The binder, an antibody Fv, covers a largely helical patch of an EthD domain-containing protein from Pseudomonas, where hydrophobic side chains lie among charged ones. All structures and binding effects described here come from computation, and none has been measured.

Target sequence: MFTVAFMFRRKPGLSRETFDALYEAHREVMTRESRGLVSYVQYPTRAVADVGGIVCNAGATTYDALSIYTYHCEADAVFTTQRVAVVEDSERFIDFSSMVTLAVNAHTVVEA

Starting design: VH: DVQLKQSGPGLVQPSQSLSITCTVSGFSLDEIDIHWVRQSPGKGLEWLGVIWNSGPTNYNAAFISRLTISKDNSKSQVFFKMNSLQANDTGIYYCGRHYDDDGKGYWGQGTSVTVSS VL: DIQMTQTTSSLSASLGDRVTISCRASQDIGNYLNWYQQKPDGTVKLLIYYASNLSSGVPSRFSGSGSGTDYSLTISNLEQEDIATYFCQQIYLFPLTFGGGTKLEIK

This is the structural model for those sequences.
Amino acid sequence: MFTVAFMFRRKPGLSRETFDALYEAHREVMTRESRGLVSYVQYPTRAVADVGGIVCNAGATTYDALSIYTYHCEADAVFTTQRVAVVEDSERFIDFSSMVTLAVNAHTVVEA
Amino acid sequence: DVQLKQSGPGLVQPSQSLSITCTVSGFSLDEIDIHWVRQSPGKGLEWLGVIWNSGPTNYNAAFISRLTISKDNSKSQVFFKMNSLQANDTGIYYCGRHYDDDGKGYWGQGTSVTVSS
Amino acid sequence: DIQMTQTTSSLSASLGDRVTISCRASQDIGNYLNWYQQKPDGTVKLLIYYASNLSSGVPSRFSGSGSGTDYSLTISNLEQEDIATYFCQQIYLFPLTFGGGTKLEIK
């Protein structure tokens, strides 16, 4: 298993509404075009004020989404990122200059 | 109508840099991606890279150390710069867009580049 | 890199003929394949995208077919203006590689 997290802002000039629609459409592209995809979870961000009292770091860079992908292996993740169809769809809504990429390990402490 | 018009020098000395400008009309550059391709007698057609509508690039790994693609959206211009030219870089260089939503493809007229010793 | 092979580098045919140009990929490219026409003056035109879709403004005598690793361009009712070199290109994985081309000549 290989898990990667991507955190990013929307492409400059997009409304939040348009970004959310394109991000939702991206679900189908990734399920179709990925190799070895085990799980894919989208976390579109919320305004901090909507969550009542959670302290937000003032002046921090705002992000519009967190995507977490798990692949069967690292080679499948790398292959997927080289797919033209994946890059092309991502360019519709992602500001790649903002993107933070982390390879991560998952440890489930409490299950739902 | 959409046109891609190329400009730049046709004769380059070895180890010098090549600069080509692709001027796009009929589209806004923040809506389209622009690819670069060259054709040489020995290697045929080679894809060199792309600049996406949002500004990021993908390069052919064989050229990444000496190739820069950039753009100025306000001037509708895409800039191609390749450093350290050698004789085997002689060829015709094209800018282009694969196709739009109507399935229409667009290619520049080509820039003939000769690298003389 | 995905290698694209056009085994026929030159093809000669008569006006009105039906010709087929083949292109083979070194791996499955999922119909992510374009066909281009390069005229003798160097102008390049997209003919077919996604293996079988006719580009806007291209005559219906051109058609594309194939899947997986094997693709074909067919020109029915060959005309004088079809004298050109024909290239396939995969658009599945970076770098976007081309076939070596097939030069079509009229007898």
């Amino acid at each position: 298993m290989f898990t990667v997290a991507f955190m990013f802002r929307r492409k400059p000039g997009l409304s939040r509404e348009t970004f959310d629609a394109l991000y939702e459409a991206h679900r189908e592209v990734m399920t179709r075009e990925s190799r070895g995809l085990v799980s894919y979870v989208q976390y579109p961000t919320r305004a901090v004020a909507d969550v009542g009292g959670i302290v937000c770091n003032a002046g921090a860079t705002t992000y519009d989404a967190l995507s977490i992908y798990t692949y069967h292996c690292e080679a499948d993740a790398v292959f997927t990122t080289q797919r033209v169809a994946v890059v092309e769809d991502s360019e519709r809504f992602i500001d790649f200059s903002s993107m933070v990429t982390l390879a991560v390990n998952a440890h489930t402490v409490v299950e739902a | 109508d959409v046109q891609l018009k190329q400009s730049g020098p046709g004769l380059v000395q070895p180890s010098q840099s090549l600069s080509i400008t692709c001027t796009v009309s009929g589209f806004s550059l923040d809506e389209i991606d622009i690819h670069w391709v060259r054709q040489s007698p020995g290697k045929g057609l080679e894809w060199l890279g792309v600049i996406w509508n949002s500004g990021p690039t993908n390069y052919n790994a064989a050229f990444i150390s000496r190739l820069t693609i950039s753009k100025d959206n306000s001037k509708s211009q895409v800039f191609f710069k390749m450093n350290s030219l050698q004789a085997n870089d002689t060829g015709i260089y094209y800018c282009g867009r694969h196709y739009d939503d109507d399935g229409k493809g667009y290619w520049g007229q080509g820039t003939s580049v000769t690298v003389s010793s | 890199d995905i290698q694209m092979t056009q085994t026929t580098s030159s093809l000669s045919a008569s006006l009105g003929d039906r010709v087929t140009i083949s292109c083979r990929a070194s791996q499955d490219i999922g119909n992510y394949l374009n066909w281009y026409q390069q005229k003798p003056d160097g102008t390049v035109k997209l003919l077919i995208y996604y293996a079988s879709n006719l580009s806007s403004g291209v005559p219906s005598r051109f058609s594309g077919s194939g899947s997986g690793t094997d693709y074909s361009l067919t020109i029915s009712n060959l005309e004088q203006e079809d004298i050109a070199t024909y290239f396939c290109q995969q658009i599945y994985l970076f770098p976007l590689t081309f076939g070596g081309g097939t030069k079509l000549e009229i007898k």

Numbering is sequential along each chain. Binder residues are labelled VH or VL, and all others belong to the target. At the start, CDR-H2 faces Lys11, Val87, Glu88 and Glu91, CDR-L3 covers Phe79, Gln82, Arg83, Val84 and Val87, and CDR-L1 reaches Glu33 and Ala85. Each mutant is built on, and compared with, the best design so far, called the incumbent.

The first mutant is VH N58W/VL L93D. VH Asn58 grazes Val87, while VL Leu93 rests against Phe79, Gln82 and Arg83. Computed binding goes down sharply, and the complex cannot be modelled reliably. A carboxylate beside Phe79 is a plausible cause, as is the added bulk of tryptophan.

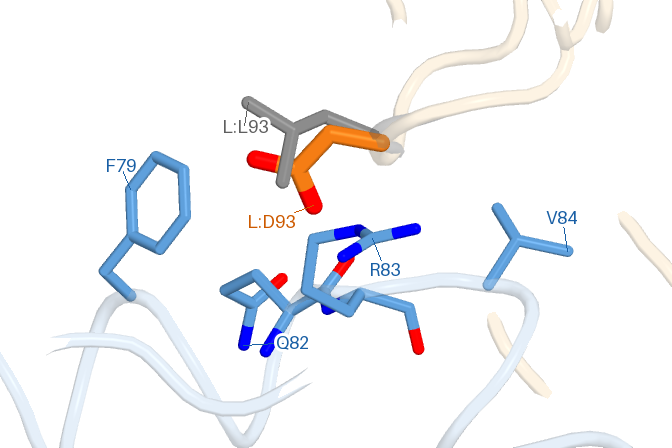
VL L93D near Phe79, Gln82, Arg83 and Val84, with the old side chain gray, the new one orange and target residues blue. Here and below, any dashes link polar atoms that lie close in one sampled model; the text goes by what most predictions agree on, which may be fewer bonds.

In VL Y50W/Y92L, VL Tyr50 only brushes Glu88, whereas VL Tyr92 lies against Phe79 and Arg83 and makes backbone hydrogen bonds with Arg83 and Val84. The pair is strongly disfavored by the calculation. No dependable pose emerges; leucine may lack the flat face that suits the Phe79–Arg83 surface.

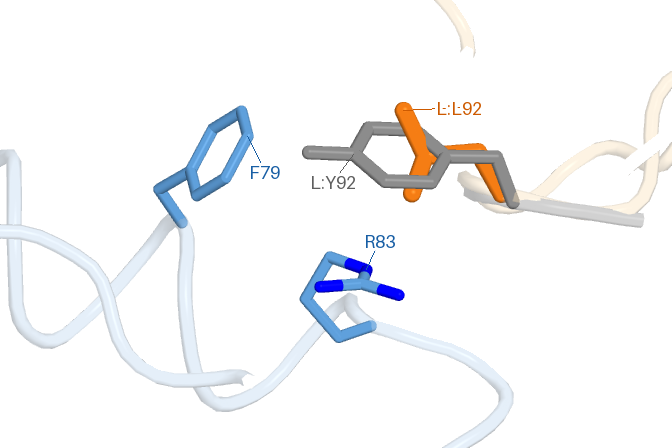
VL Y92L beside Phe79 and Arg83.

VH N58I/VL Y92F alters the light touch of VH Asn58 on Val87 and removes the hydroxyl from VL Tyr92, next to Phe79 and Arg83. It is expected to be a much weaker binder, with an uncertain placement. Since the ring survives, either the hydroxyl matters or VH position 58 accommodates hydrophobic residues poorly.

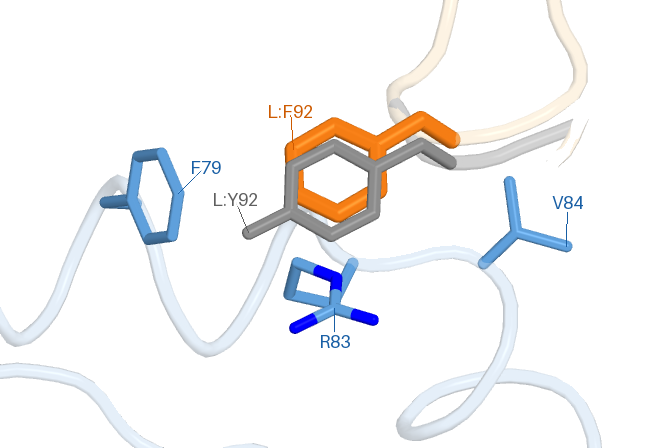
VL Y92F with Phe79, Arg83 and Val84.

VH D30G/W52T replaces VH Asp30, marginally in contact with Lys11, and VH Trp52, which spans Val87, Glu88 and Glu91. The combination is predicted to be highly damaging and yields no trustworthy complex. Threonine is probably too small to cover the stretch of helix beneath the indole.

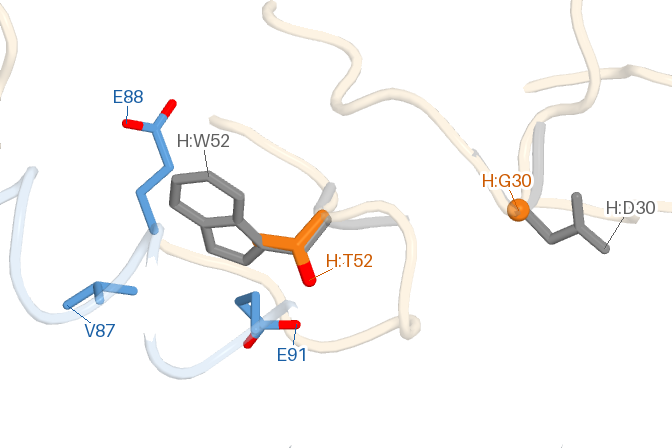
VH D30G/W52T with Val87, Glu88 and Glu91.

VH D101L/VL N31G changes VH Asp101 and VL Asn31, neither of which contacts the target consistently. Computed binding goes up. VH Leu101 skims Glu88 and Arg92, and VL Gly31 makes no stable contact. Elsewhere, VH Tyr99 now leans against Glu88 and hydrogen-bonds to it, while VH Pro56 loses its packing with Glu91. Removing a negative charge near Glu88 may let CDR-H3 settle closer, although the substitutions are not tested separately. This mutant becomes the incumbent, and both are carried forward.

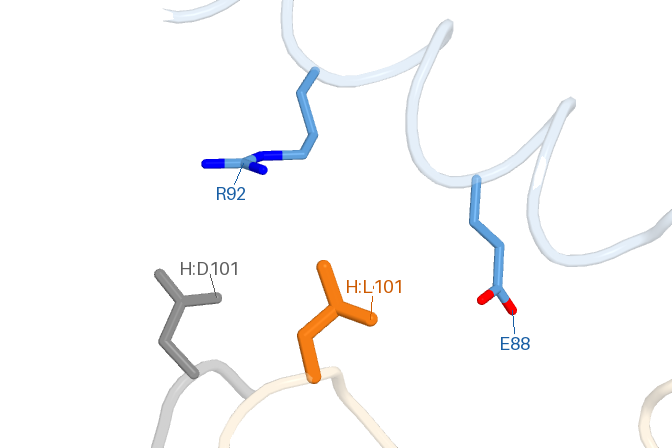
VH D101L near Glu88 and Arg92.

In the new incumbent, VH Asn53 hydrogen-bonds to Lys11 and the backbone of Glu91. VH N53H/VL Y92L replaces it along with the tyrosine covering Phe79 and Arg83. The substitutions are expected to reduce affinity greatly, and the binding mode is unresolved. Histidine may not reproduce the amide's geometry, and VL Y92L has now appeared in two unfavorable pairings.

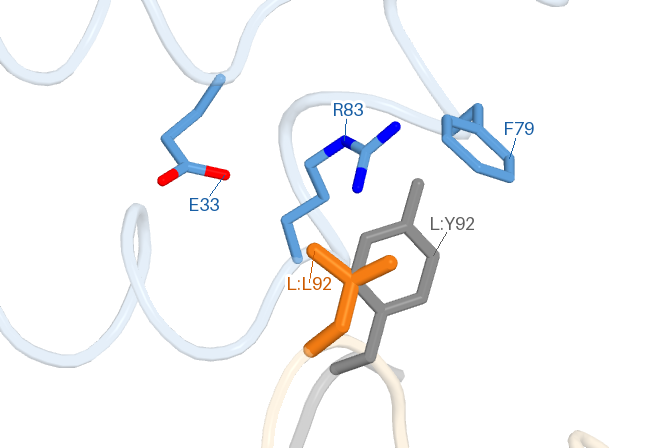
VL Y92L with Glu33, Phe79 and Arg83.

VH N53D/VL I91E introduces acids at VH Asn53, the partner of Lys11 and Glu91, and at VL Ile91, which grazes Val84. The calculation disfavors this mutant heavily and cannot place it with confidence. Added negative charge probably suits neither the neighborhood of Glu91 nor the hydrophobic Val84.

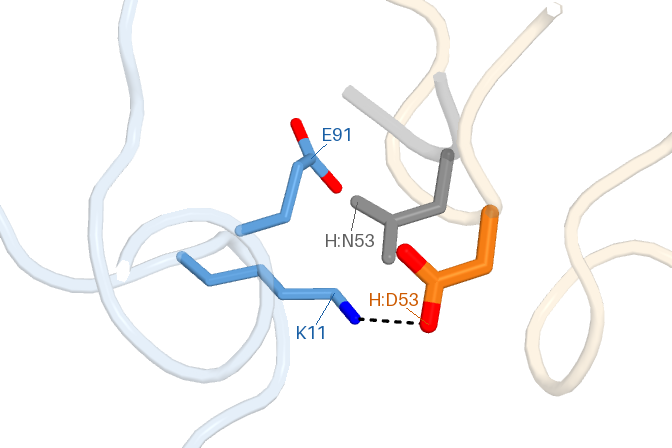
VH N53D with Lys11 and Glu91.

VH S54T/VL Y92E acts on VH Ser54, hydrogen-bonded to Glu91, and on VL Tyr92, against Phe79 and Arg83. Computed binding falls steeply, leaving no reliable structure. Glutamate could in principle pair with Arg83, but the lost ring may count for more; an effect of the threonine cannot be excluded.

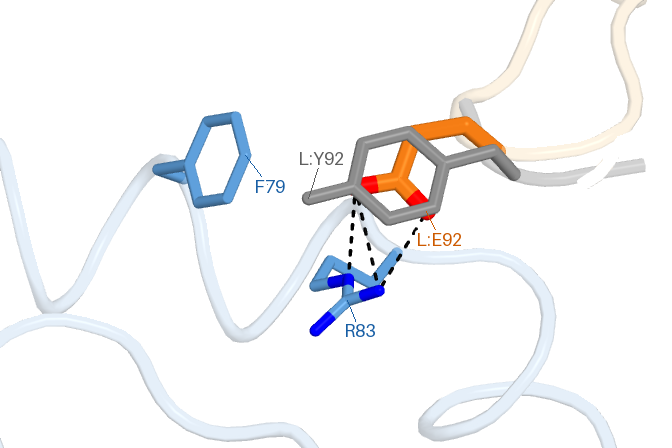
VL Y92E beside Phe79 and Arg83.

VH W52I/VL F94S exchanges VH Trp52, over Val87, Glu88 and Glu91, and VL Phe94, over Val84 and Val87. A far weaker binder is expected, and its orientation is undetermined. Both rings converge on Val87, so smaller side chains likely leave this hydrophobic spot poorly covered.

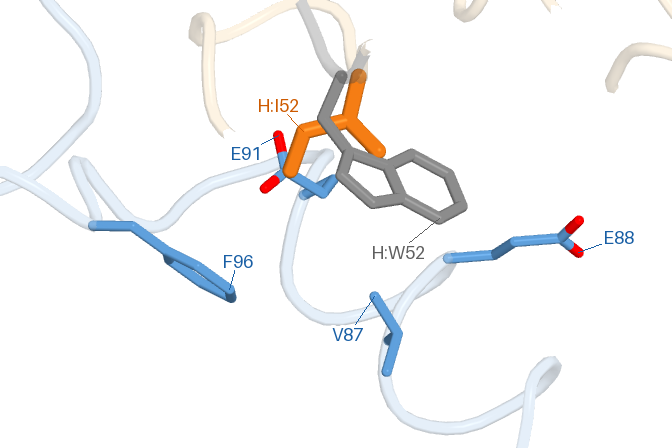
VH W52I with Val87, Glu88, Glu91 and Phe96.

In VH Y99L/VL L93M, the affected contacts are the hydrogen bond and packing of VH Tyr99 with Glu88, and those of VL Leu93 with Phe79, Gln82 and Arg83. Computed binding goes down. VL Met93 keeps the same partners as leucine, but VH Leu99 no longer engages the target steadily. The lost interaction with Glu88 is therefore the likelier cause.

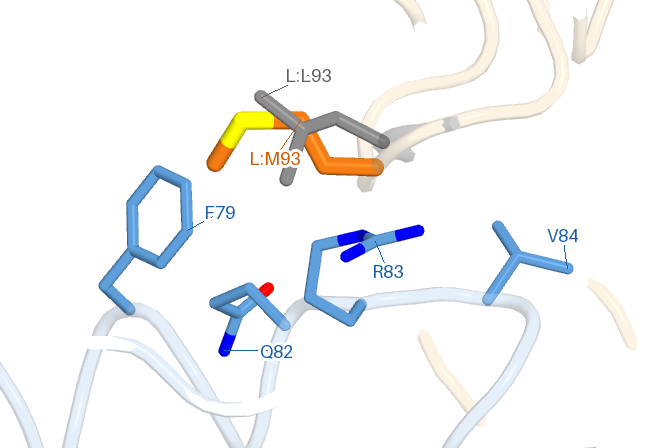
VL L93M with Phe79, Gln82, Arg83 and Val84.

VL I91L/Y92S changes neighbors in CDR-L3: VL Ile91, at the edge of Val84, and VL Tyr92, on Phe79 and Arg83. The pair is predicted to be severely damaging, with no credible pose. Serine offers a hydroxyl but little packing surface, and the loop may need the full tyrosine to position its backbone hydrogen bonds.

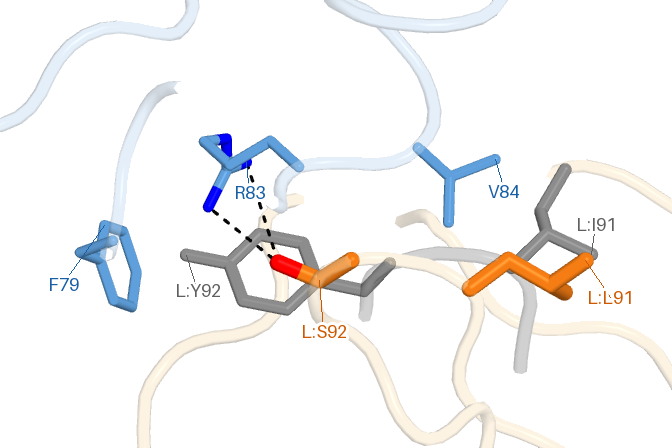
VL I91L/Y92S with Phe79, Arg83 and Val84.

VH N53D/VL I91T revisits the hydrogen bonds of VH Asn53 to Lys11 and Glu91 and the faint contact of VL Ile91 with Val84. It is expected to be a weaker binder. VH Asp53 forms a salt bridge with Lys11 but sits close to the like-charged Glu91, and it lacks the amide that bonded to the Glu91 backbone. VL Thr91 still grazes Val84, while VH Tyr99 loses its packing against Glu88. These costs apparently outweigh the new ion pair.

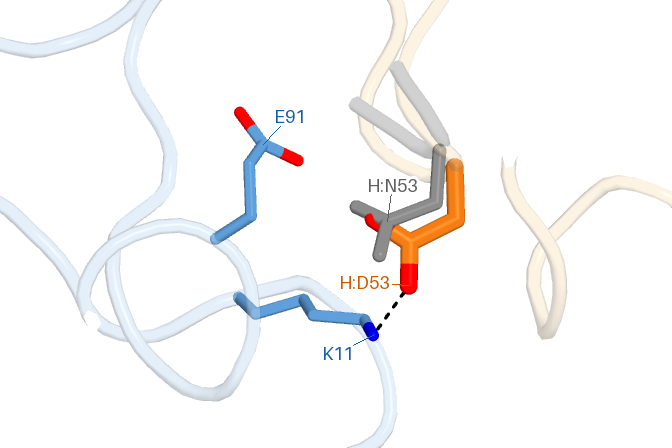
VH N53D relative to Lys11 and Glu91.

VH P56Y/VL Y92D replaces VH Pro56, which in the incumbent rests on Phe96, and VL Tyr92, the cover for Phe79 and Arg83. The change is expected to reduce affinity substantially, and no arrangement is well supported. As with glutamate, an acid seems a poor replacement for VL Tyr92, though the larger residue at VH position 56 may contribute.

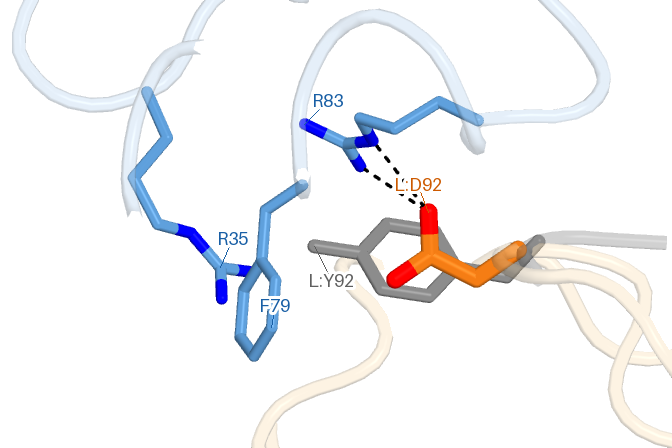
VL Y92D with Arg35, Phe79 and Arg83.

VH N53D/Y99I alters VH Asn53, bonded to Lys11 and Glu91, and VH Tyr99, bonded to Glu88. Computed binding drops markedly, and the modelled complex is unreliable. The likely reason is that hydrogen-bond donors to both acidic residues disappear while a negative charge is added.

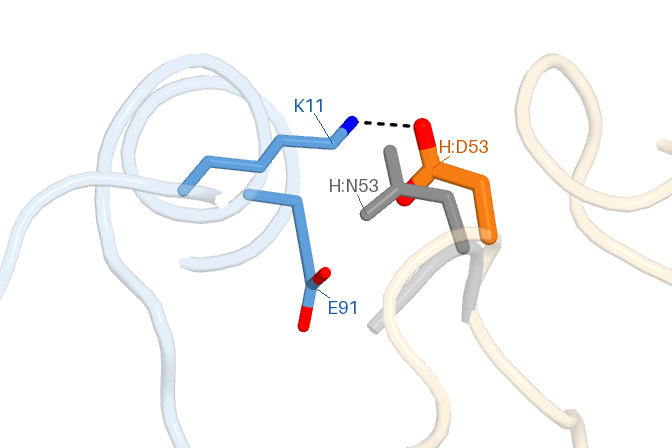
VH N53D near Lys11 and Glu91.

In VL Y32L/F94V, the outgoing VL Tyr32 hydrogen-bonds to Glu33 and lies against Glu33 and Ala85, while VL Phe94 covers Val84 and Val87. This mutant is strongly disfavored by the calculation, which finds no convincing pose. Leucine cannot supply the hydrogen bond, and valine probably lacks the reach of the ring.

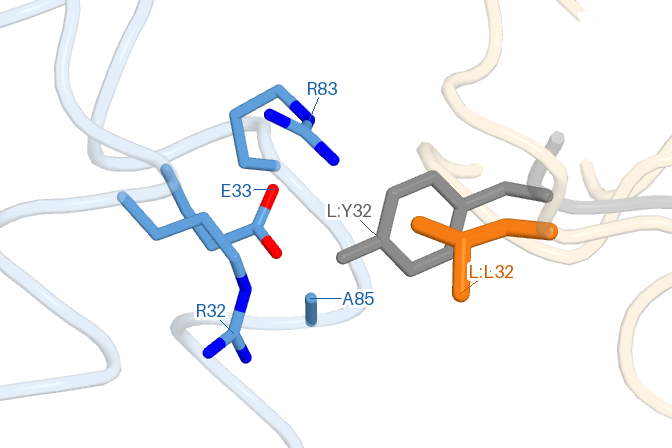
VL Y32L with Arg32, Glu33, Arg83 and Ala85.

VH S54G/P56R substitutes VH Ser54, hydrogen-bonded to Glu91, and VH Pro56, in contact with Phe96. The pair is expected to enhance affinity greatly. VH Arg56 forms a salt bridge with Glu91 and still lies against Phe96, while VH Gly54 has no lasting contact. Arginine plausibly fits because it combines a positive tip with a long aliphatic stem, and glycine may help the loop adjust; their shares are not separated. Both are carried forward in the new incumbent.

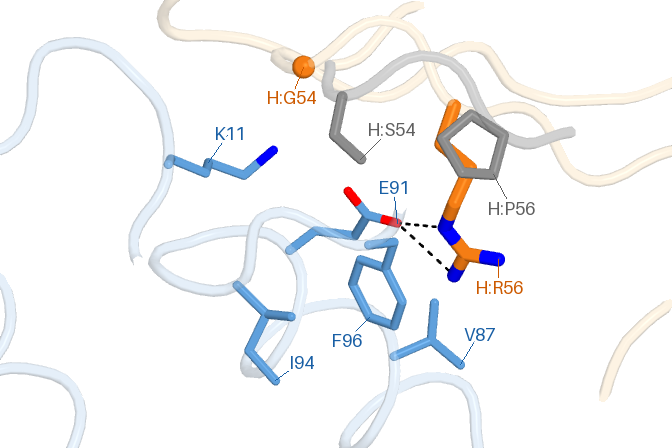
VH S54G/P56R with Lys11, Val87, Glu91, Ile94 and Phe96.

VH N53D/VL G30S changes VH Asn53, still hydrogen-bonded to Lys11, and VL Gly30, which has no regular target partner. The mutant is predicted to be a much weaker binder. It adopts a different pose, in which VH Asp53 merely brushes Gln82, Arg83 and Val84 and VL Ser30 makes no steady contact. Aspartate is the likelier culprit, since every mutant containing it fares worse, though it is never tested alone.

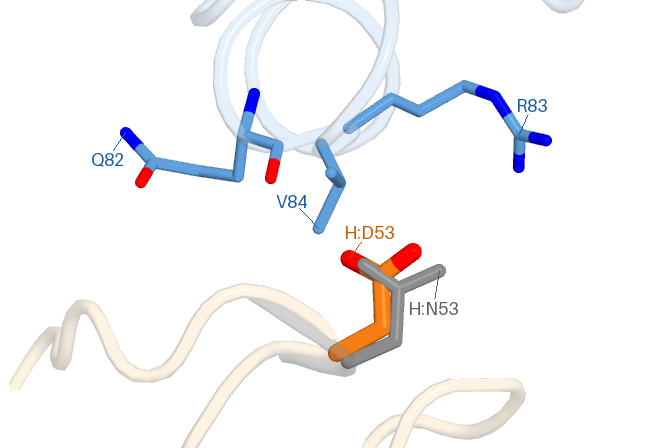
VH N53D with Gln82, Arg83 and Val84.

The best design overall carries VH S54G/P56R/D101L and VL N31G. Its computed binding is far above that of the starting design, and its interface is predicted with moderate confidence.

Final design: VH: DVQLKQSGPGLVQPSQSLSITCTVSGFSLDEIDIHWVRQSPGKGLEWLGVIWNGGRTNYNAAFISRLTISKDNSKSQVFFKMNSLQANDTGIYYCGRHYDLDGKGYWGQGTSVTVSS VL: DIQMTQTTSSLSASLGDRVTISCRASQDIGGYLNWYQQKPDGTVKLLIYYASNLSSGVPSRFSGSGSGTDYSLTISNLEQEDIATYFCQQIYLFPLTFGGGTKLEIK

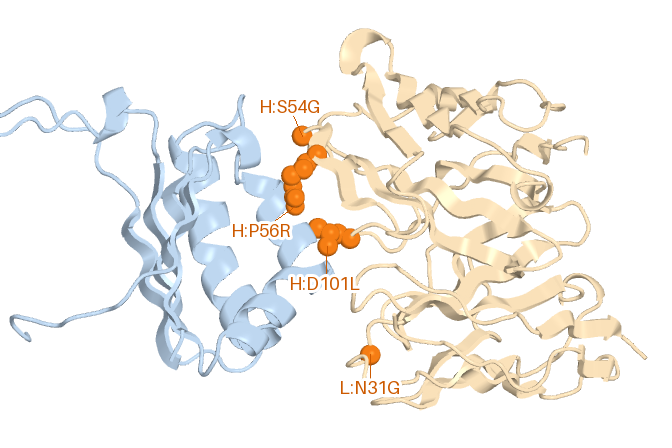
The whole final complex, with the target pale blue, the binder pale orange and side chains that differ from the start as orange spheres.

For this target, the predictions favor aromatic and aliphatic cover of the hydrophobic center: VH Trp52 and VL Phe94 around Val87, VL Phe94 and VL Leu96 on Val84, and VL Tyr92 and VL Leu93 over Phe79 and Arg83. Every mutant lacking VL Tyr92 fares much worse, even with phenylalanine in its place. Methionine preserves the contacts at VL position 93, without evidence of a benefit.

Around this center, the predictions favor hydrogen-bond donors and positive charge facing the glutamates: VL Tyr32 for Glu33, VH Tyr99 for Glu88, and VH Arg56 for Glu91, where it also covers Phe96. Lys11 appears best served by the neutral amide of VH Asn53, and the favored designs have leucine in place of an acid at VH position 101. The changes to avoid are shrinking the contacting aromatic residues and adding carboxylates at VH position 53 or VL positions 91 to 93. Because substitutions are always made in pairs, these preferences for single positions remain inferences.